A protein surface that mixes charged side chains with greasy ones poses a chemical problem: a binder must cover the hydrocarbon without stranding the charges away from water. The site here was such a surface, formed by helices and a strand of a Flavobacterium RelE/ParE family toxin from a type II toxin-antitoxin system. The binder was a nanobody. Every structure and binding outcome described here was computed, not measured.

Target sequence: MIIYELSRLSKLDLEEIWVWTLDNFSINQADYYIENLIYKIEEHCKHLDNKIVVEQHFLDYKYVLYQSHYIFYLKTSENKISIVRVLHQNRNITRILKNHS

Starting nanobody: QVQLQESGGGLVQAGGSLRLSCAASGRAGILQAMGWFRQAPGKEREFVAAIIWRDGSTNYADSVKGRFTISRDNAKNTVYLQMNSLKPEDTAVYYCAASYGSRLRDYADYWGQGTQVTVSS

Numbering ran sequentially along each chain, with no antibody scheme. In the starting model, the nanobody's CDR1 and CDR3 loops made most of the contacts, with CDR1 Ile30 lying against the target's Leu14, Glu15, Trp18 and Ile34. Each variant carried one swap in the nanobody and was compared with the parent sequence, meaning the best design up to that point.

## Variant 1: G29K

Gly29, in CDR1, only grazed the target's Trp18 and Asp31. In the model, G29K made the binder less sticky toward the target, and it was dropped. The variant had no reliable bound structure. Glycine allows backbone shapes that other residues resist, so the loop may have needed that freedom.

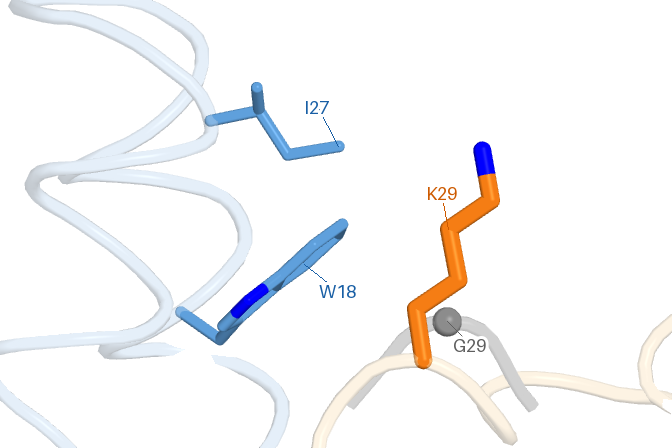
G29K near the target's Trp18 and Ile27, with the old side chain in gray, the new one in orange and target residues in blue. Each close-up shows one of several predicted models, with close polar atoms joined by dashes; some don't hold up in repeat predictions, and the text doesn't count them.

## Variant 2: S102Y

Ser102, in CDR3, had no consistent contact with the target. S102Y was predicted to be unfavorable for binding and was set aside. The binder could not be placed with confidence, perhaps because the loop had no room for a ring here.

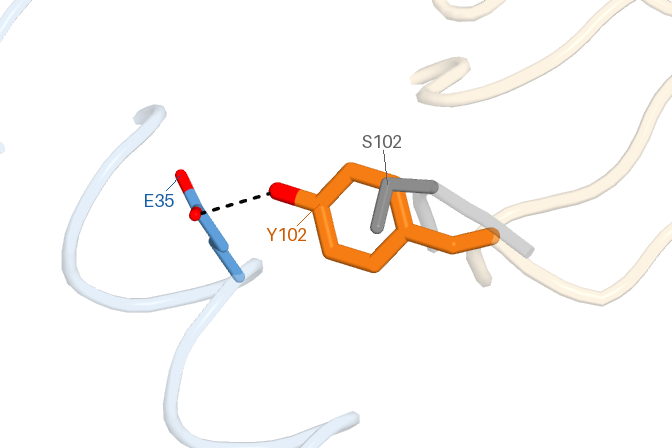
S102Y beside the target's Glu35.

## Variant 3: D109N

Asp109, in CDR3, rested against the target's Lys11 and hydrogen-bonded to it through the backbone. With D109N, the computed verdict for binding was impairment, so aspartate stayed. No dependable binding geometry emerged. Asparagine has the same backbone and nearly the same shape, which suggested that the negative charge mattered beside the lysine.

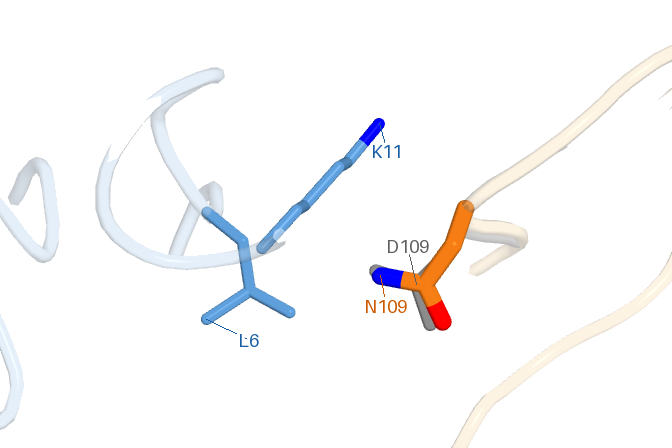
D109N overlaid on the parent's pose, with the target's Leu6 and Lys11.

## Variant 4: Q32S

Gln32, in CDR1, brushed the target's Asp31 and Glu35. Q32S rendered the binder less potent at binding in the prediction and was discarded. Its position on the target was uncertain. Serine may have been too short to reach the helix carrying those acids.

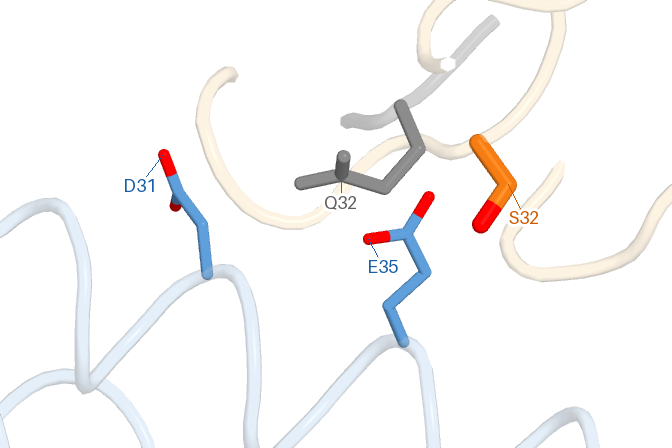
Q32S with the target's Asp31 and Glu35.

## Variant 5: Q32R

Q32R replaced the same lightly touching glutamine with a long, positive side chain. The modelled binder became less sticky, and the parent sequence stood. No convincing complex formed, so nearby acids were evidently not enough to make a cation useful here.

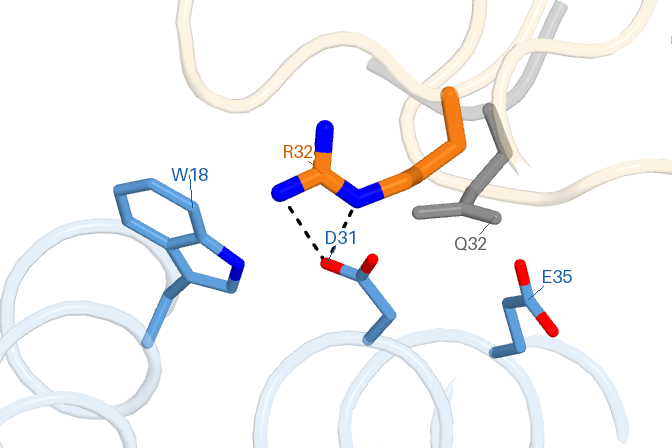
Q32R among the target's Trp18, Asp31 and Glu35.

## Variant 6: Y107I

Tyr107, in CDR3, lay across Tyr4 and Glu5 of the target's strand and hydrogen-bonded to the backbone of its Leu6. Y107I was computed to be unfavorable for binding and was rejected. The pose was unresolved. Isoleucine offers neither a flat ring nor a hydroxyl, and either loss could have loosened the hold on the strand.

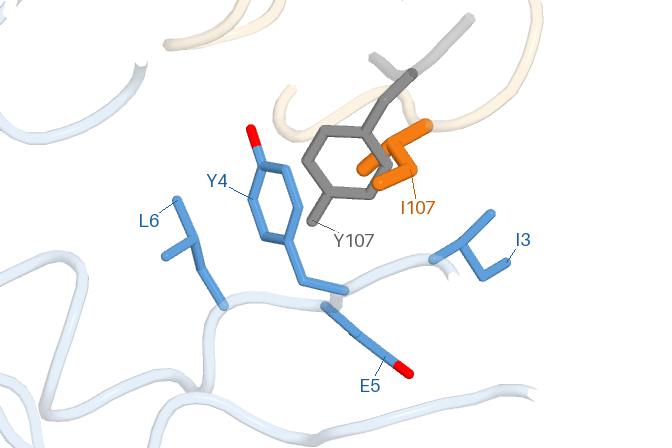
Y107I against the target's Ile3, Tyr4, Glu5 and Leu6.

## Variant 7: S99K

Ser99, in CDR3, made no lasting contact with the target. The predicted verdict on S99K was improvement, and this variant became the parent sequence.

Lys99 formed a salt bridge with the target's Glu42. Elsewhere, the binder's Gln32 settled against the target's Asp31 with a hydrogen bond, and its Ser102 bonded to Glu35, while its Tyr110 lost a hydrogen bond to Glu15. Lysine's reach and charge suited Glu42, but the gain could also have come from the wider rearrangement.

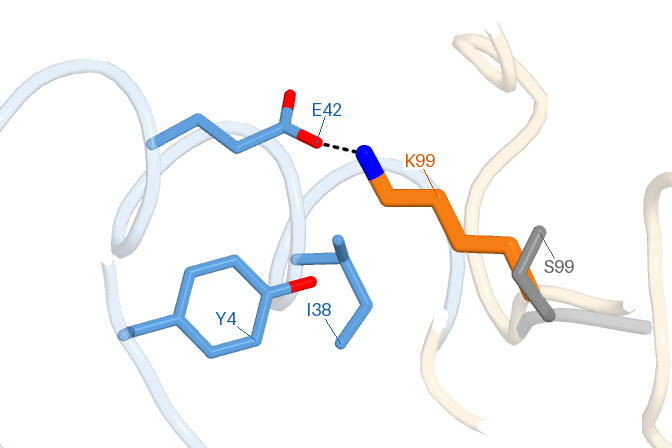
S99K with the target's Tyr4, Ile38 and Glu42.

## Variant 8: Y100L

Tyr100, in CDR3, touched the target's Leu6, Lys11, Leu14 and Ile38. Y100L was predicted to make the binder more potent at binding, and it was carried forward alongside S99K.

Leu100 touched only Leu14 and Ile38, both aliphatic like itself. Meanwhile, the backbone of the binder's Val2 and the binder's Tyr110 each gained a hydrogen bond to the target's Glu15, and the binder's Arg27 came to rest on Val19. The smaller side chain probably fitted the greasy patch well enough to let its neighbors seat better.

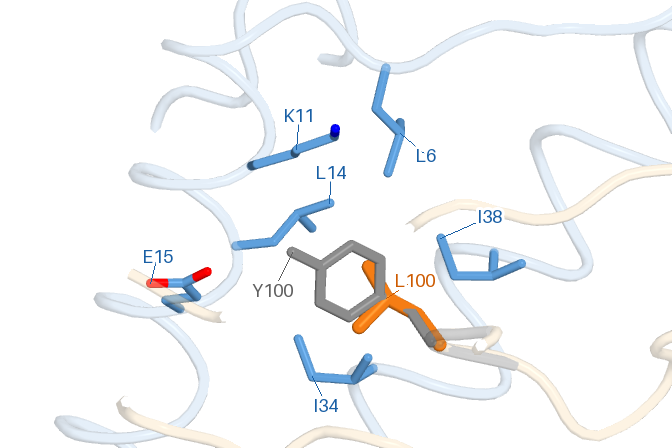
Y100L with the target's Leu6, Lys11, Leu14, Glu15, Ile34 and Ile38.

## Variant 9: K99N

In this parent sequence, Lys99 paired with the target's Glu42 and also hydrogen-bonded to its Tyr4. K99N left the modelled binder about as sticky as before, and lysine was retained. Asn99 had no persistent target contact, so the salt bridge appeared to be dispensable.

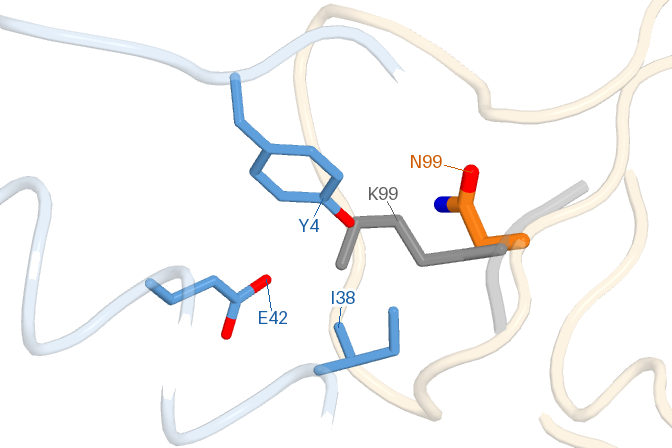
K99N near the target's Tyr4, Ile38 and Glu42.

## Variant 10: K99S

K99S put the original serine in place of the lysine that reached the target's Tyr4 and Glu42. It was predicted to be unfavorable for binding and was not kept.

Ser99 made no regular contact. The binder's Tyr107 also lost its packing against the target's Ile3, and its Asp109 lost a hydrogen bond to Tyr4. Because asparagine had been tolerated, lost charge alone could not explain the result. Lysine and asparagine may both have supported a CDR3 shape that serine did not.

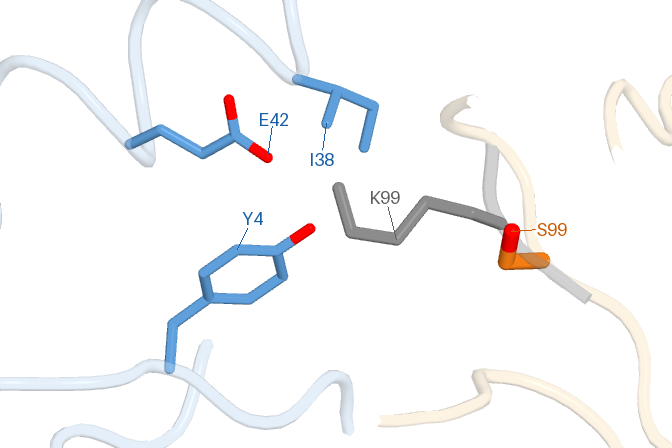
K99S near the target's Tyr4, Ile38 and Glu42.

## Variant 11: Q32Y

Gln32 now donated a hydrogen bond to the target's Asp31. For Q32Y, the computed verdict was improvement, and the swap joined S99K and Y100L in the parent sequence.

Tyr32 lay against the target's Glu35, and the binder's Ser102 gained a hydrogen bond to Glu42. A broad, rigid ring can cover the methylene groups of a glutamate. Short serine and flexible arginine would offer no such surface, although they had been tried on the starting sequence.

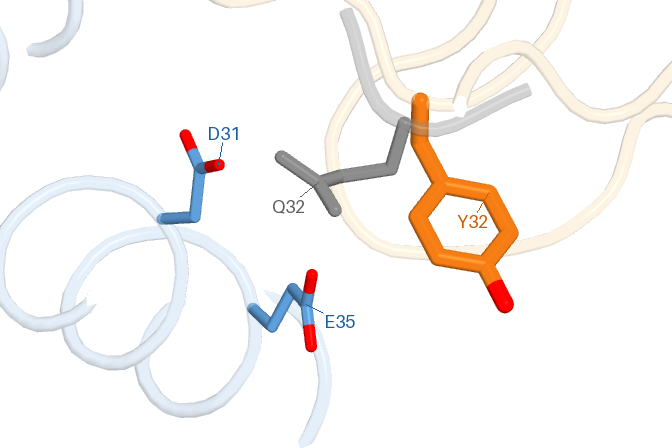
Q32Y with the target's Asp31 and Glu35.

## Variant 12: Y110N

Tyr110, in CDR3, leaned on the target's Lys11 and hydrogen-bonded to its Glu15. Y110N rendered the binder far less potent at binding in the prediction, so tyrosine stayed. No trustworthy pose remained. Asparagine can form hydrogen bonds, but it probably could not both cover the lysine's hydrocarbon stem and reach the glutamate.

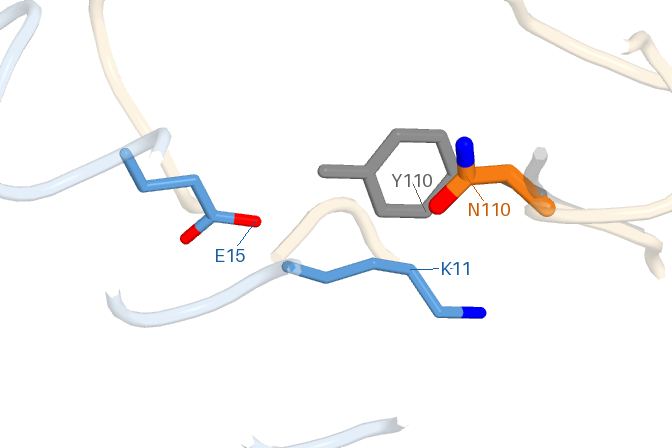
Y110N overlaid on the parent's pose, with the target's Lys11 and Glu15.

## Variant 13: D109N

In the current parent sequence, Asp109 touched the target's Leu6 and kept its backbone hydrogen bond to Lys11. Here D109N made the modelled binder much less sticky, and it was dropped. Once more the complex was poorly defined. Losses in two backgrounds strengthened the inference that the carboxylate mattered, whether by attracting Lys11 or by organizing the loop.

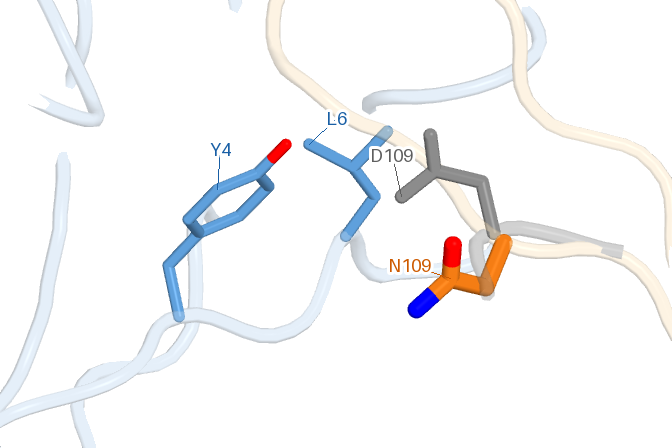
D109N overlaid on the parent's pose, with the target's Tyr4 and Leu6.

## Variant 14: R27T

Arg27, in CDR1, had begun in a salt bridge with the target's Glu15 but now rested on its Val19. R27T was predicted to be strongly unfavorable for binding and was discarded. The binder had no well-defined placement. Threonine probably lacked the reach to cover Val19, and the swap also removed a positive charge near the target's Glu15 and Glu16.

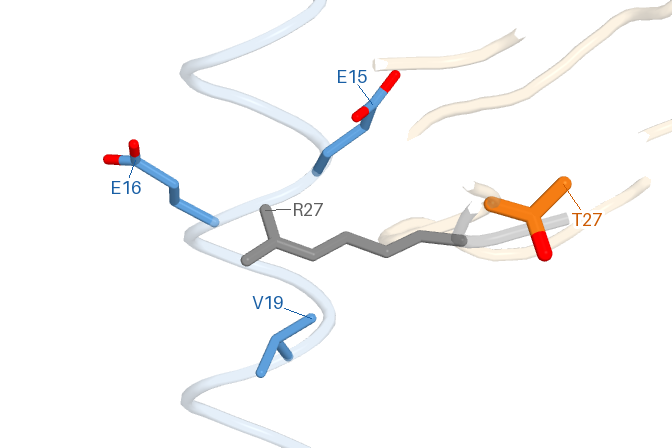
R27T overlaid on the parent's pose, with the target's Glu15, Glu16 and Val19.

## Variant 15: Y32F

Tyr32 lay against the target's Glu35, and Y32F removed only its hydroxyl. The predicted verdict was essentially no change, and tyrosine was retained. Phe32 made the same contact, which pointed to the ring as the useful part of the side chain.

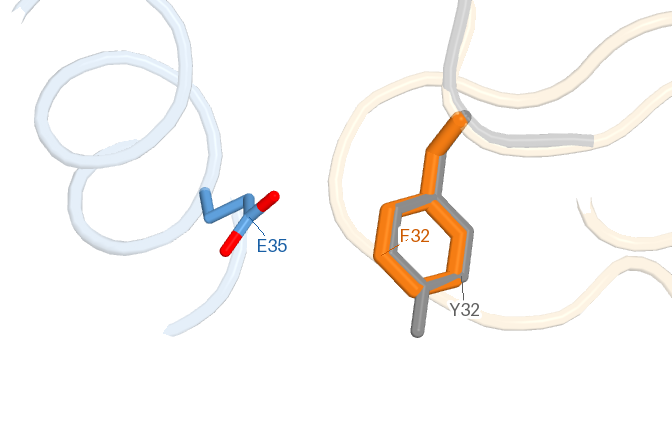
Y32F against the target's Glu35.

## Variant 16: I52L

Ile52, in CDR2, had no sustained contact with the target. I52L left the binder neither appreciably more nor less potent in the computation, so the parent sequence stood. Leu52 also stayed clear of the target, and the nanobody apparently accommodated either isomer.

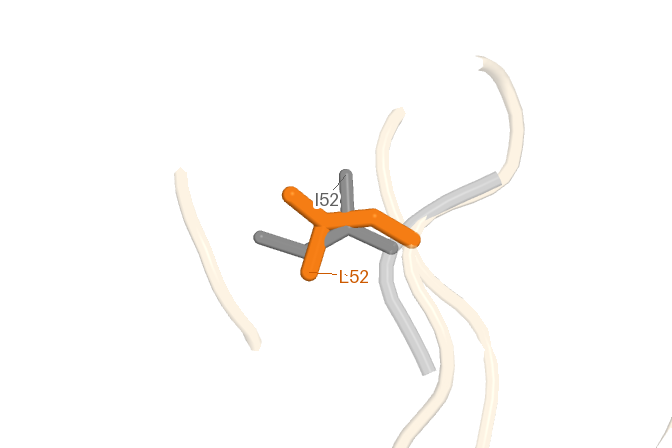
I52L, with no target residue close enough to be drawn.

## Variant 17: L31I

Leu31, in CDR1, likewise had no sustained contact with the target. In the model, L31I made the binder far less sticky, and it was rejected. No reliable complex was obtained, and target contacts did not explain why. Branching nearer the backbone may have disturbed the loop that presented the binder's Ile30 and Tyr32.

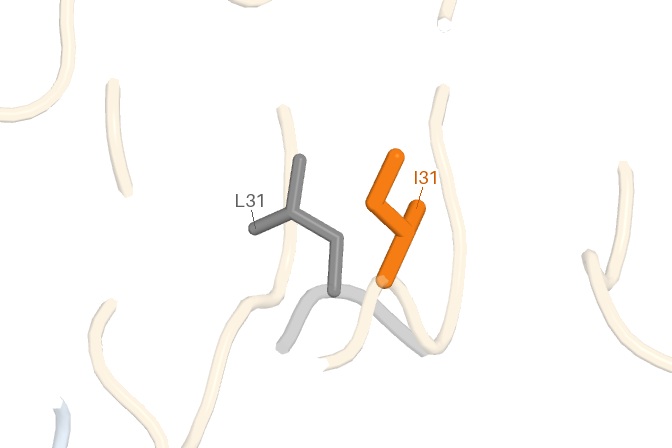
L31I overlaid on the parent's pose, with no target residue close enough to be drawn.

## The resulting design

The best design was variant 11, carrying Q32Y, S99K and Y100L. Its predicted binding was far better than that of the starting nanobody, and its interface was modelled with confidence.

Final nanobody: QVQLQESGGGLVQAGGSLRLSCAASGRAGILYAMGWFRQAPGKEREFVAAIIWRDGSTNYADSVKGRFTISRDNAKNTVYLQMNSLKPEDTAVYYCAAKLGSRLRDYADYWGQGTQVTVSS

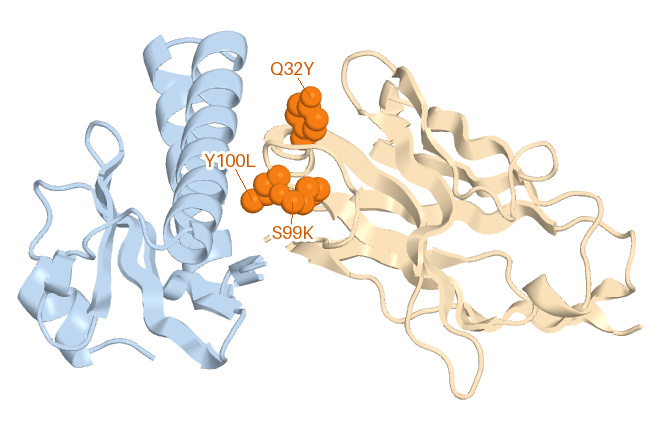
The whole final complex, with the target in pale blue, the binder in pale orange and the side chains changed by Q32Y, S99K and Y100L as orange spheres.

## What this target wanted

The predictions favored aliphatic side chains over the target's hydrophobic patch. The binder's Leu100 covered Leu14 and Ile38 and outperformed tyrosine, while its Ile30, never varied, covered Leu14, Trp18 and Ile34. Around that patch they favored aromatic rings: tyrosine or phenylalanine at binder position 32 against Glu35, Tyr107 along the target's strand, and Tyr110 across Lys11 and reaching Glu15.

Charge was favored selectively. The models preferred the binder's acidic Asp109 near the target's Lys11 and its long, basic Arg27 over Val19. Position 99 accepted lysine, which reached the target's Tyr4 and Glu42, or neutral asparagine. The binder's Ser102 bonded to Glu42 and its Arg54 paired with Asp31, though the value of neither bond was isolated.

The predictions argued against neutralizing Asp109, shortening Arg27, giving up the rings at 107 or 110, and placing serine at 99 or serine or arginine at 32. They also disfavored lysine at 29, tyrosine at 102 and isoleucine at 31, all at loop positions that had touched the target little or not at all before the swap.